The starting design was a 94-residue helical minibinder that lay with its first helix across the bacterial large ribosomal subunit protein uL5. All structures and effects on binding described here were computed rather than measured, so they may be mistaken.

Target sequence: MVELQELYKKTITPALQKEFGFKSVMAVPRLEKITLNMGLGEAVADKKVIERAMDDMIKISGQKPLITYARKSEAGFKIRAGWPIGCKVTLRRDRMYEFLKRLISIAIPRIRDFRGLSPKSFDGRGNYSLGIREQIVFPEIQYDKVDAIRGMDITITTTARTDEEGRALLKAFGFPLKDESR

Starting binder sequence: SEEEEADRLFYEQMIAQIVAYTARRNRLNSALERGAPGEEIERLMRRFEELIDDKRRVIAQSRSKSQALRRRARRDLRQARRFLREFKERYRRS

A model of the two together, with the target as the first chain:
């Protein structure tokens, strides 16, 4: 059992159940998945950029990502339906918890001028999103071999019904949400 | 070892307090924003004061010798006290 998964089952679940009054352990919010997404608008013109982004994602996630394609041509943009526009990967179970540990313990502390994550980037249903501007914060990326600095969006999907529950869940895992943001 | 077990127990107690702090802080702020009855807000404040008392008790009673855990626990206690003080000021103005 992965370290954070054990922490969830042994310590976080009982704490949430006690504080929120869930009638059974099955009702306690849990992590469902973590989705990593790189939008590569500039990649429209250069297939090598997509290949490089895929390599970065494989290193960061340990899993082969899927290429994302434009669904419709967009007015004002030079993007047509069916063009590759990015890549994404979805992490579940053990890979999800292993990634979460690296994210909290290594990547986030490496963020330039990091002062805490917004506690308000929840979607109203307990799911959280954050942006990483530079893939080099991840230990799997070798700075001296990087062709370009790429950002990514990270979405943590939970089974929480409210942002209050989701925030408490992520804080219990050690997610560095600001306390005073409002 | 006994030291590892003491550290583990202290850490587990701190996680439970983090969950309680996060939830109770949100409930107080939400109640104030929606203009809840004063009786409800005062009840929620008493629940928050119970958490502050628990944080003090756990620090005093912990057998952990970890300076890192103790510094974090004392920081968390100051944070909770500061929040409640500032919340009471906002409540008086409402």
């Amino acid at each position: 059992m992965v370290e954070l998964q054990e922490l969830y089952k042994k310590t976080i679940t009982p704490a949430l159940q006690k504080e929120f009054g869930f009638k059974s352990v099955m009702a306690v919010p849990r992590l469902e998945k973590i989705t990593l997404n790189m939008g590569l608008g500039e990649a429209v013109a250069d297939k090598k950029v997509i290949e490089r982004a895929m390599d970065d994602m494989i290193k960061i996630s340990g899993q082969k990502p899927l290429i994302t394609y434009a669904r419709k041509s967009e007015a004002g943009f030079k993007i047509r339906a069916g063009w590759p526009i990015g890549c994404k990967v979805t992490l579940r179970r053990d890979r999800m918890y292993e990634f979460l540990k690296r994210l909290i313990s290594i990547a986030i502390p490496r963020i330039r001028d990091f002062r805490g994550l917004s506690p308000k980037s929840f979607d109203g249903r307990g799911n959280y999103s954050l942006g990483i501007r530079e893939q080099i914060v991840f230990p799997e990326i070798q700075y001296d071999k990087v062709d370009a600095i790429r950002g990514m969006d990270i979405t943590i999907t939970t089974t929480a019904r409210t942002d209050e529950e989701g925030r408490a869940l992520l804080k219990a895992f050690g997610f560095p949400l600001k306390d005073e943001s409002r | 070892s006994e030291e590892e077990e003491a550290d583990r127990l202290f850490y587990e107690q701190m996680i439970a307090q983090i969950v309680a702090y996060t939830a109770r802080r949100n409930r107080l702020n939400s109640a104030l924003e929606r203009g809840a009855p004063g009786e409800e807000i005062e009840r929620l404040m008493r629940r928050f004061e119970e958490l502050i008392d628990d944080k003090r008790r756990v620090i005093a009673q912990s057998r952990s010798k970890s300076q890192a855990l103790r510094r974090r626990a004392r920081r968390d206690l100051r944070q909770a006290r500061r929040f409640l003080r500032e919340f009471k000021e906002r409540y008086r103005r409402s």

The site combined helical stretches near both ends of the target chain with a C-terminal loop. Binder Ile15, Val19 and Ala23 rested along the target stretch from Leu7 to Phe20, while binder Ile18 and Thr22 met target Arg167, Ala168 and Lys171. Around them, binder Glu12 paired with target Lys10, binder Arg24 and Arg27 with target Glu19, and binder Tyr21 and Arg25 with Asp179 in the target loop.

The first variant, Ile18Gln, decreased predicted affinity sharply. The binder's isoleucine had leaned against target Lys171, whereas glutamine found no lasting partner. Lysine has a long hydrocarbon stem beneath its charge, and a polar amide was probably a poor substitute for a hydrophobic side chain against it.

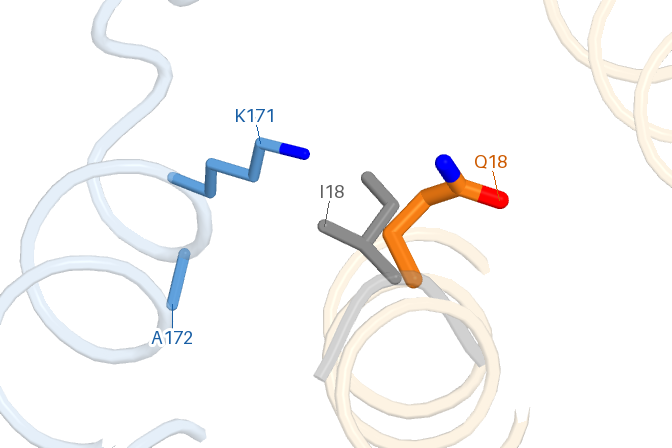
Ile18Gln beside target Lys171 and Ala172, with the old side chain in gray, the new one in orange and target residues in blue. Dashes in these pictures mark polar contacts in a single prediction; the discussion ignores those that don't recur across predictions.

Glu12Asn ranked far lower than the starting design. Glutamate at this first-helix position had formed a salt bridge with target Lys10 and rested on target Thr11. With asparagine, the binder could not be placed reliably. The shorter, neutral side chain may have been unable to supply either interaction, though this variant could not show which mattered.

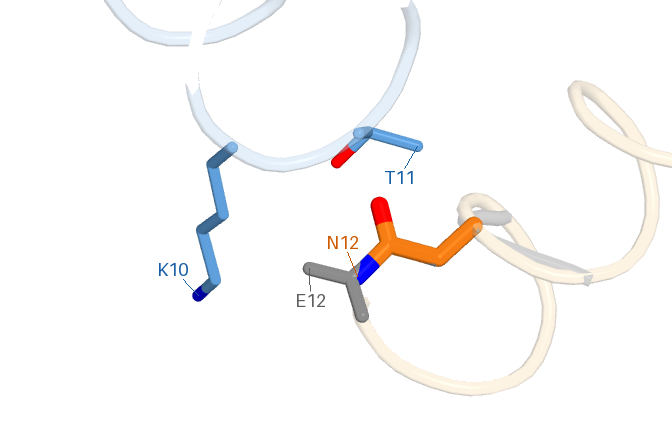
Glu12Asn overlaid on the earlier design's pose, near target Lys10 and Thr11.

With Ile18Asp, the design was much less likely to bind, by the model. Aspartate stayed against target Lys171 and even formed a salt bridge with it. Packing shifted elsewhere, however, and binder Tyr21 lost its hydrogen bond to target Asp179, as it had with Ile18Gln. Both results suggested that position 18 needed hydrophobic bulk more than a complementary charge.

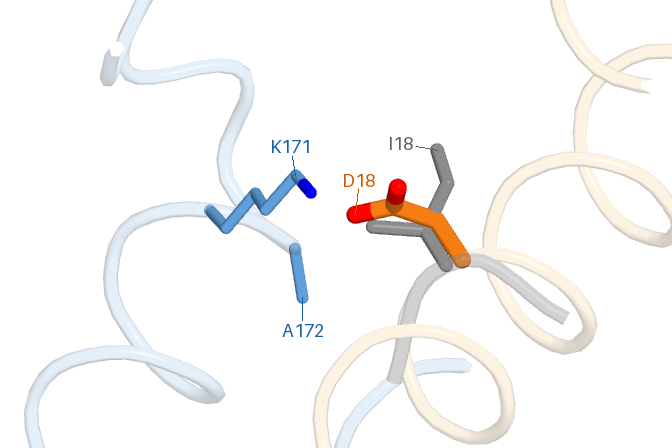
Ile18Asp next to target Lys171 and Ala172.

Arg27Glu was predicted to diminish binding greatly. Farther along the first helix, this arginine had made salt bridges with target Glu19 and Glu164 and a hydrogen bond to the Glu19 backbone. The variant gave no dependable binding arrangement, plausibly because it put a negative charge between acidic residues and removed the hydrogen bond donor.

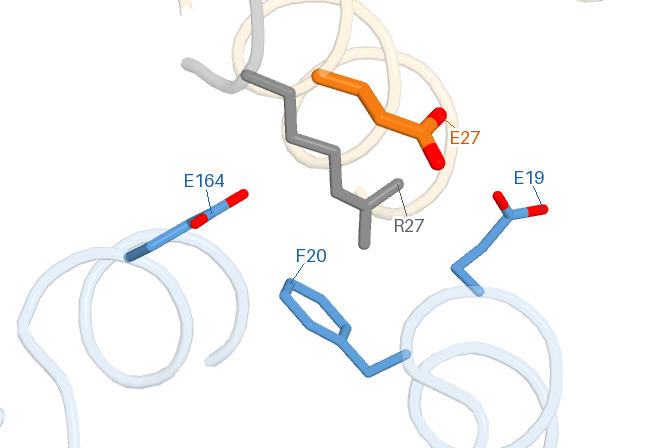
Arg27Glu with target Glu19, Phe20 and Glu164.

Predicted affinity decreased steeply with Tyr21Lys. The binder's tyrosine had both lain against target Asp179 and hydrogen bonded to it. Lysine could in principle pair with that aspartate, but the modelled complex became uncertain. A flexible charged chain apparently could not stand in for a rigid ring carrying a hydroxyl.

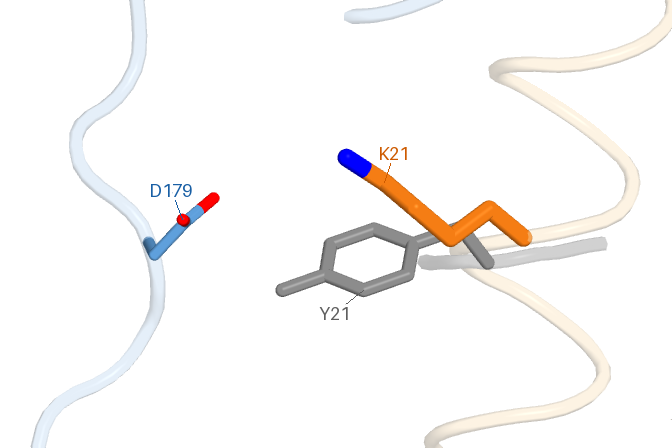
Tyr21Lys beside target Asp179.

Glu33Ile, near the end of the first helix, ranked far below the starting design. Glutamate had formed a salt bridge with Arg182, the target's last residue, which isoleucine could not do. That loss may have contributed, but without a trustworthy placement of the variant, the size of the drop remained unexplained.

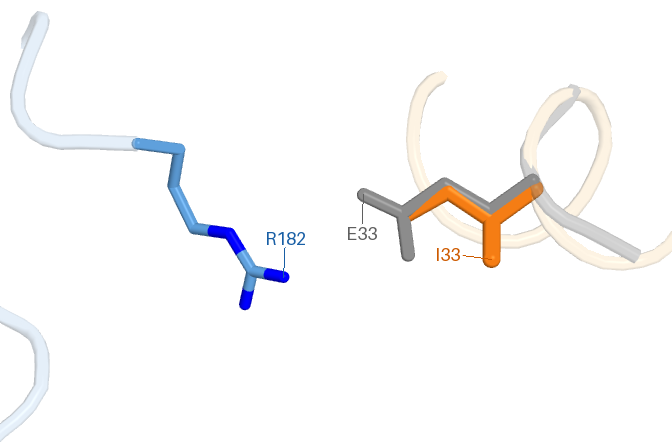
Glu33Ile superimposed on the earlier design's pose, with target Arg182.

Thr22Ile made binding far less likely in the model. The binder's threonine had sat against target Arg167 and Ala168 in the middle of the interface, and the variant had no well-defined position on the target. Isoleucine is larger and lacks the hydroxyl, so either crowding or lost polarity could have been responsible.

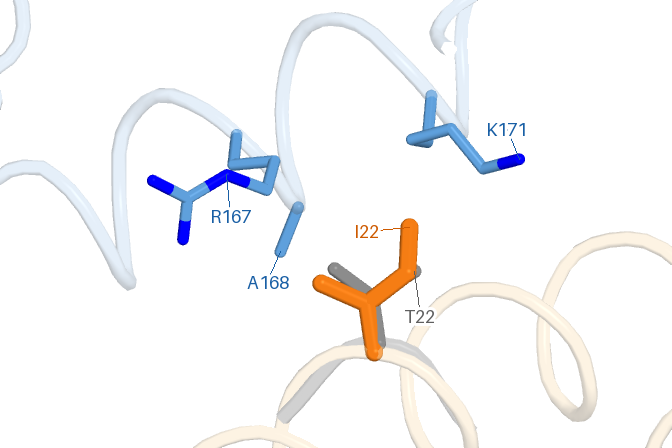
Thr22Ile laid onto the earlier design's pose, near target Arg167, Ala168 and Lys171.

Ile15Val increased predicted affinity, and this variant became the best design so far. Valine kept the isoleucine's contacts with target Leu7 and Thr11 and added target Ala172. Binder Tyr11, Glu12 and Ala20 also gained packing against target Leu7, Lys10 and Glu19, respectively, although binder Arg24 lost its packing on Glu19 and binder Arg27 its salt bridge to target Glu164. Trimming one carbon may have let the helix settle more comfortably while keeping the position hydrophobic.

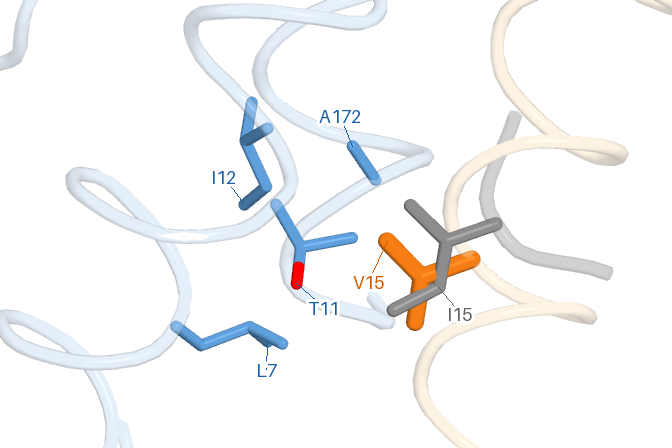
Ile15Val among target Leu7, Thr11, Ile12 and Ala172.

Adding Gln79Phe to the Val15 design was predicted to diminish binding severely. From the binder's third helix, glutamine had hydrogen bonded to target Asp179. Phenylalanine made no persistent contact, and the salt bridge from binder Arg25 to the same aspartate disappeared too. A nonpolar ring probably disrupted the polar network around that residue.

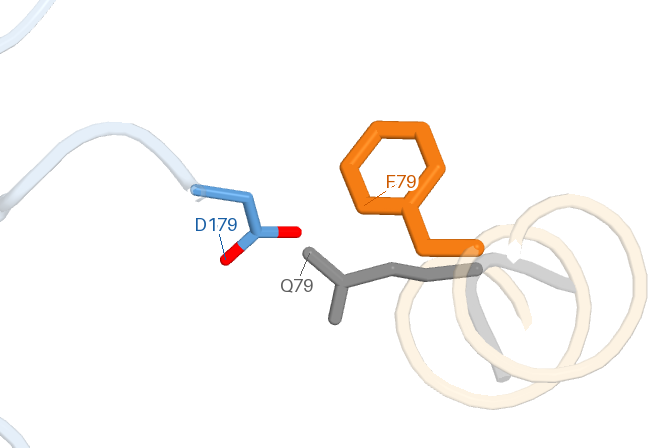
Gln79Phe near target Asp179.

Asn26Asp ranked higher than the Val15 design and was carried forward with Ile15Val in the best design so far. Like asparagine, aspartate at this first-helix position touched target Glu164, but it also formed a salt bridge with target Arg167. Adding charge with almost no change in shape likely explained the gain. Nearby, binder Arg24 and Arg27 picked up packing against target Glu19, while binder Arg25 came close to the like-charged target Arg167.

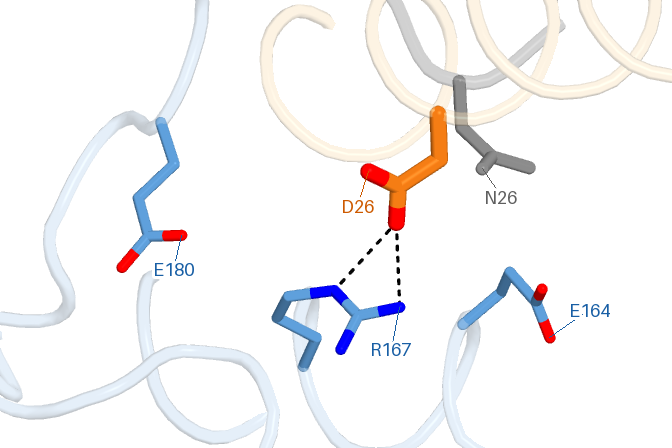
Asn26Asp with target Glu164, Arg167 and Glu180.

On that double mutant, Arg24Tyr decreased predicted affinity. Tyrosine still lay against target Glu19, as the binder's arginine had, but the salt bridge was gone. Binder Arg25 no longer sat close to target Arg167, yet that apparently did not make up for losing a positive charge beside the glutamate.

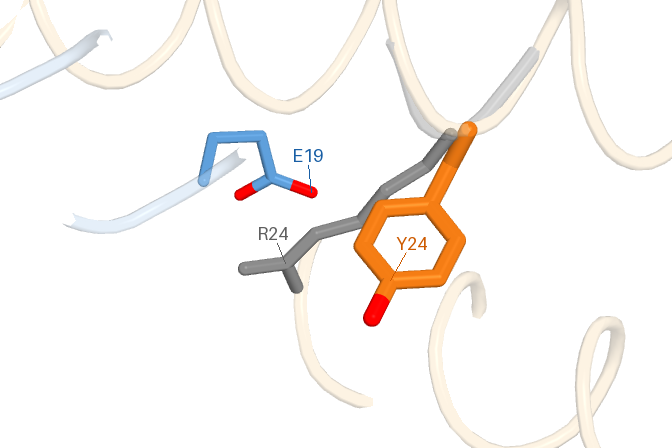
Arg24Tyr beside target Glu19.

Glu12Leu left predicted affinity essentially unchanged and was not kept. Leucine gave up the contacts with target Lys10 but stayed on target Thr11, and binder Arg8 gained a salt bridge with target Glu6. The Lys10 salt bridge therefore seemed dispensable here. Leucine may have preserved packing that asparagine could not, although Glu12Asn had been made in the starting design, so the comparison was imperfect.

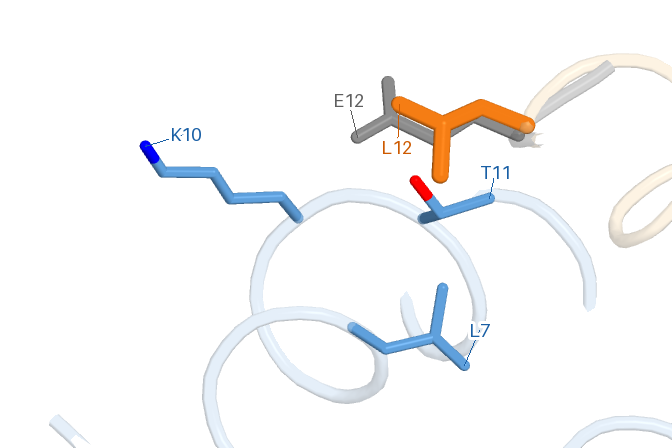
Glu12Leu near target Leu7, Lys10 and Thr11.

The Ala23Glu variant was far less likely to bind than the best design so far, by the model. The binder's alanine had tucked its methyl group against target Glu19 and Phe20, and with glutamate no convincing complex emerged. The longer side chain probably lacked room, and its charge may also have been repelled by Glu19.

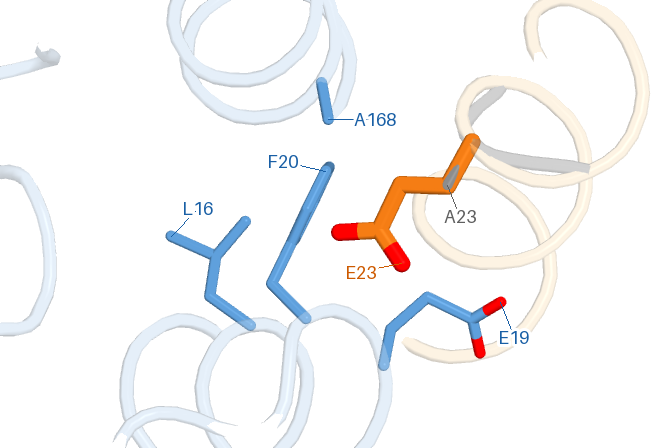
Ala23Glu overlaid on the earlier design's pose, among target Leu16, Glu19, Phe20 and Ala168.

Arg90Thr ranked about level with the best design so far and was not adopted. This third-helix arginine had only grazed target Ser181, and threonine made no consistent contact, so there was presumably little to lose at this edge of the interface.

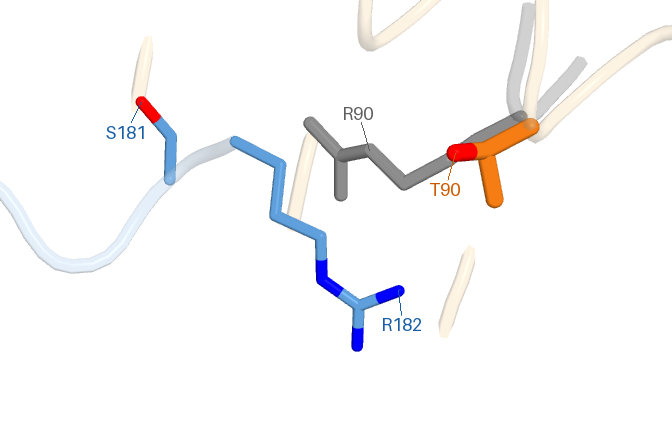
Arg90Thr near target Ser181 and Arg182.

Glu50Arg was predicted neither to boost nor to diminish binding appreciably, and glutamate stayed. The position lay on the binder's second helix, where neither side chain engaged the target, which probably explained why even a charge reversal was tolerated.

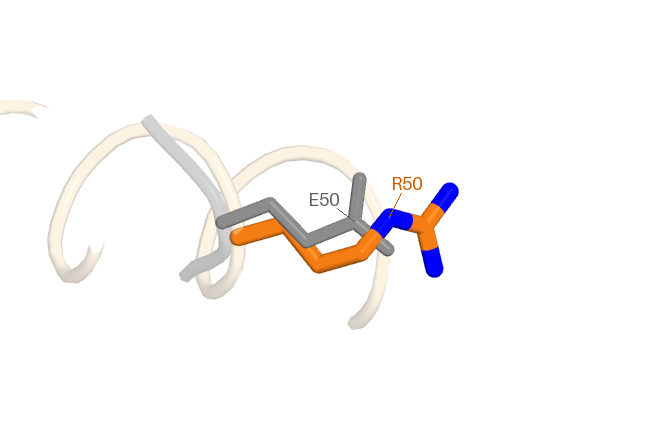
Glu50Arg on the binder, with no target residue close enough to be drawn.

The best design overall carried Ile15Val and Asn26Asp. It ranked far higher than the starting design, and its interface was predicted with confidence.

Final binder sequence: SEEEEADRLFYEQMVAQIVAYTARRDRLNSALERGAPGEEIERLMRRFEELIDDKRRVIAQSRSKSQALRRRARRDLRQARRFLREFKERYRRS

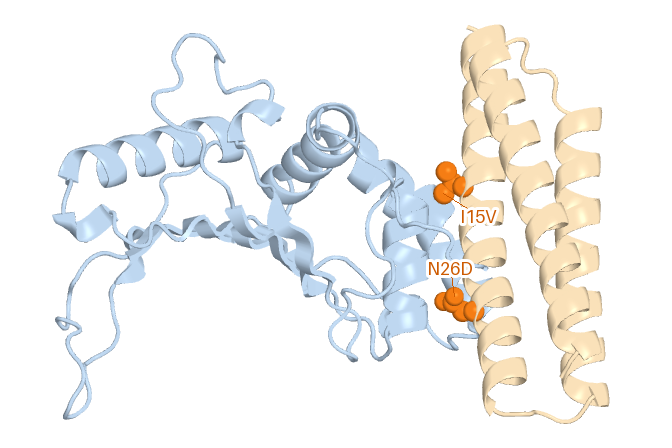
The whole final complex, with the target in pale blue, the binder in pale orange and the Ile15Val and Asn26Asp side chains as orange spheres.

Taken together, the predictions favored a helix with compact side chains along the center of its binding face: Val15 against target Leu7, Thr11 and Ala172, Thr22 against target Arg167 and Ala168, and Ala23 against target Glu19 and Phe20. Binder Val19 belonged to the same strip but was never varied. Beside target Lys171, hydrophobic Ile18 was preferred even over a residue that made a salt bridge.

Around that strip, the predictions favored matched polar partners: binder Arg24 and Arg27 for target Glu19, binder Asp26 for target Arg167, and the hydrogen bond donors Tyr21 and Gln79 for target Asp179. Binder position 12 accepted glutamate or leucine, and positions 50 and 90 tolerated the mutations tried. The changes to avoid on the binder, by the model, were larger side chains at 22 or 23, polar ones at 18, asparagine at 12, isoleucine in place of Glu33, loss of positive charge facing target Glu19, and removal of the hydrogen bonds to target Asp179.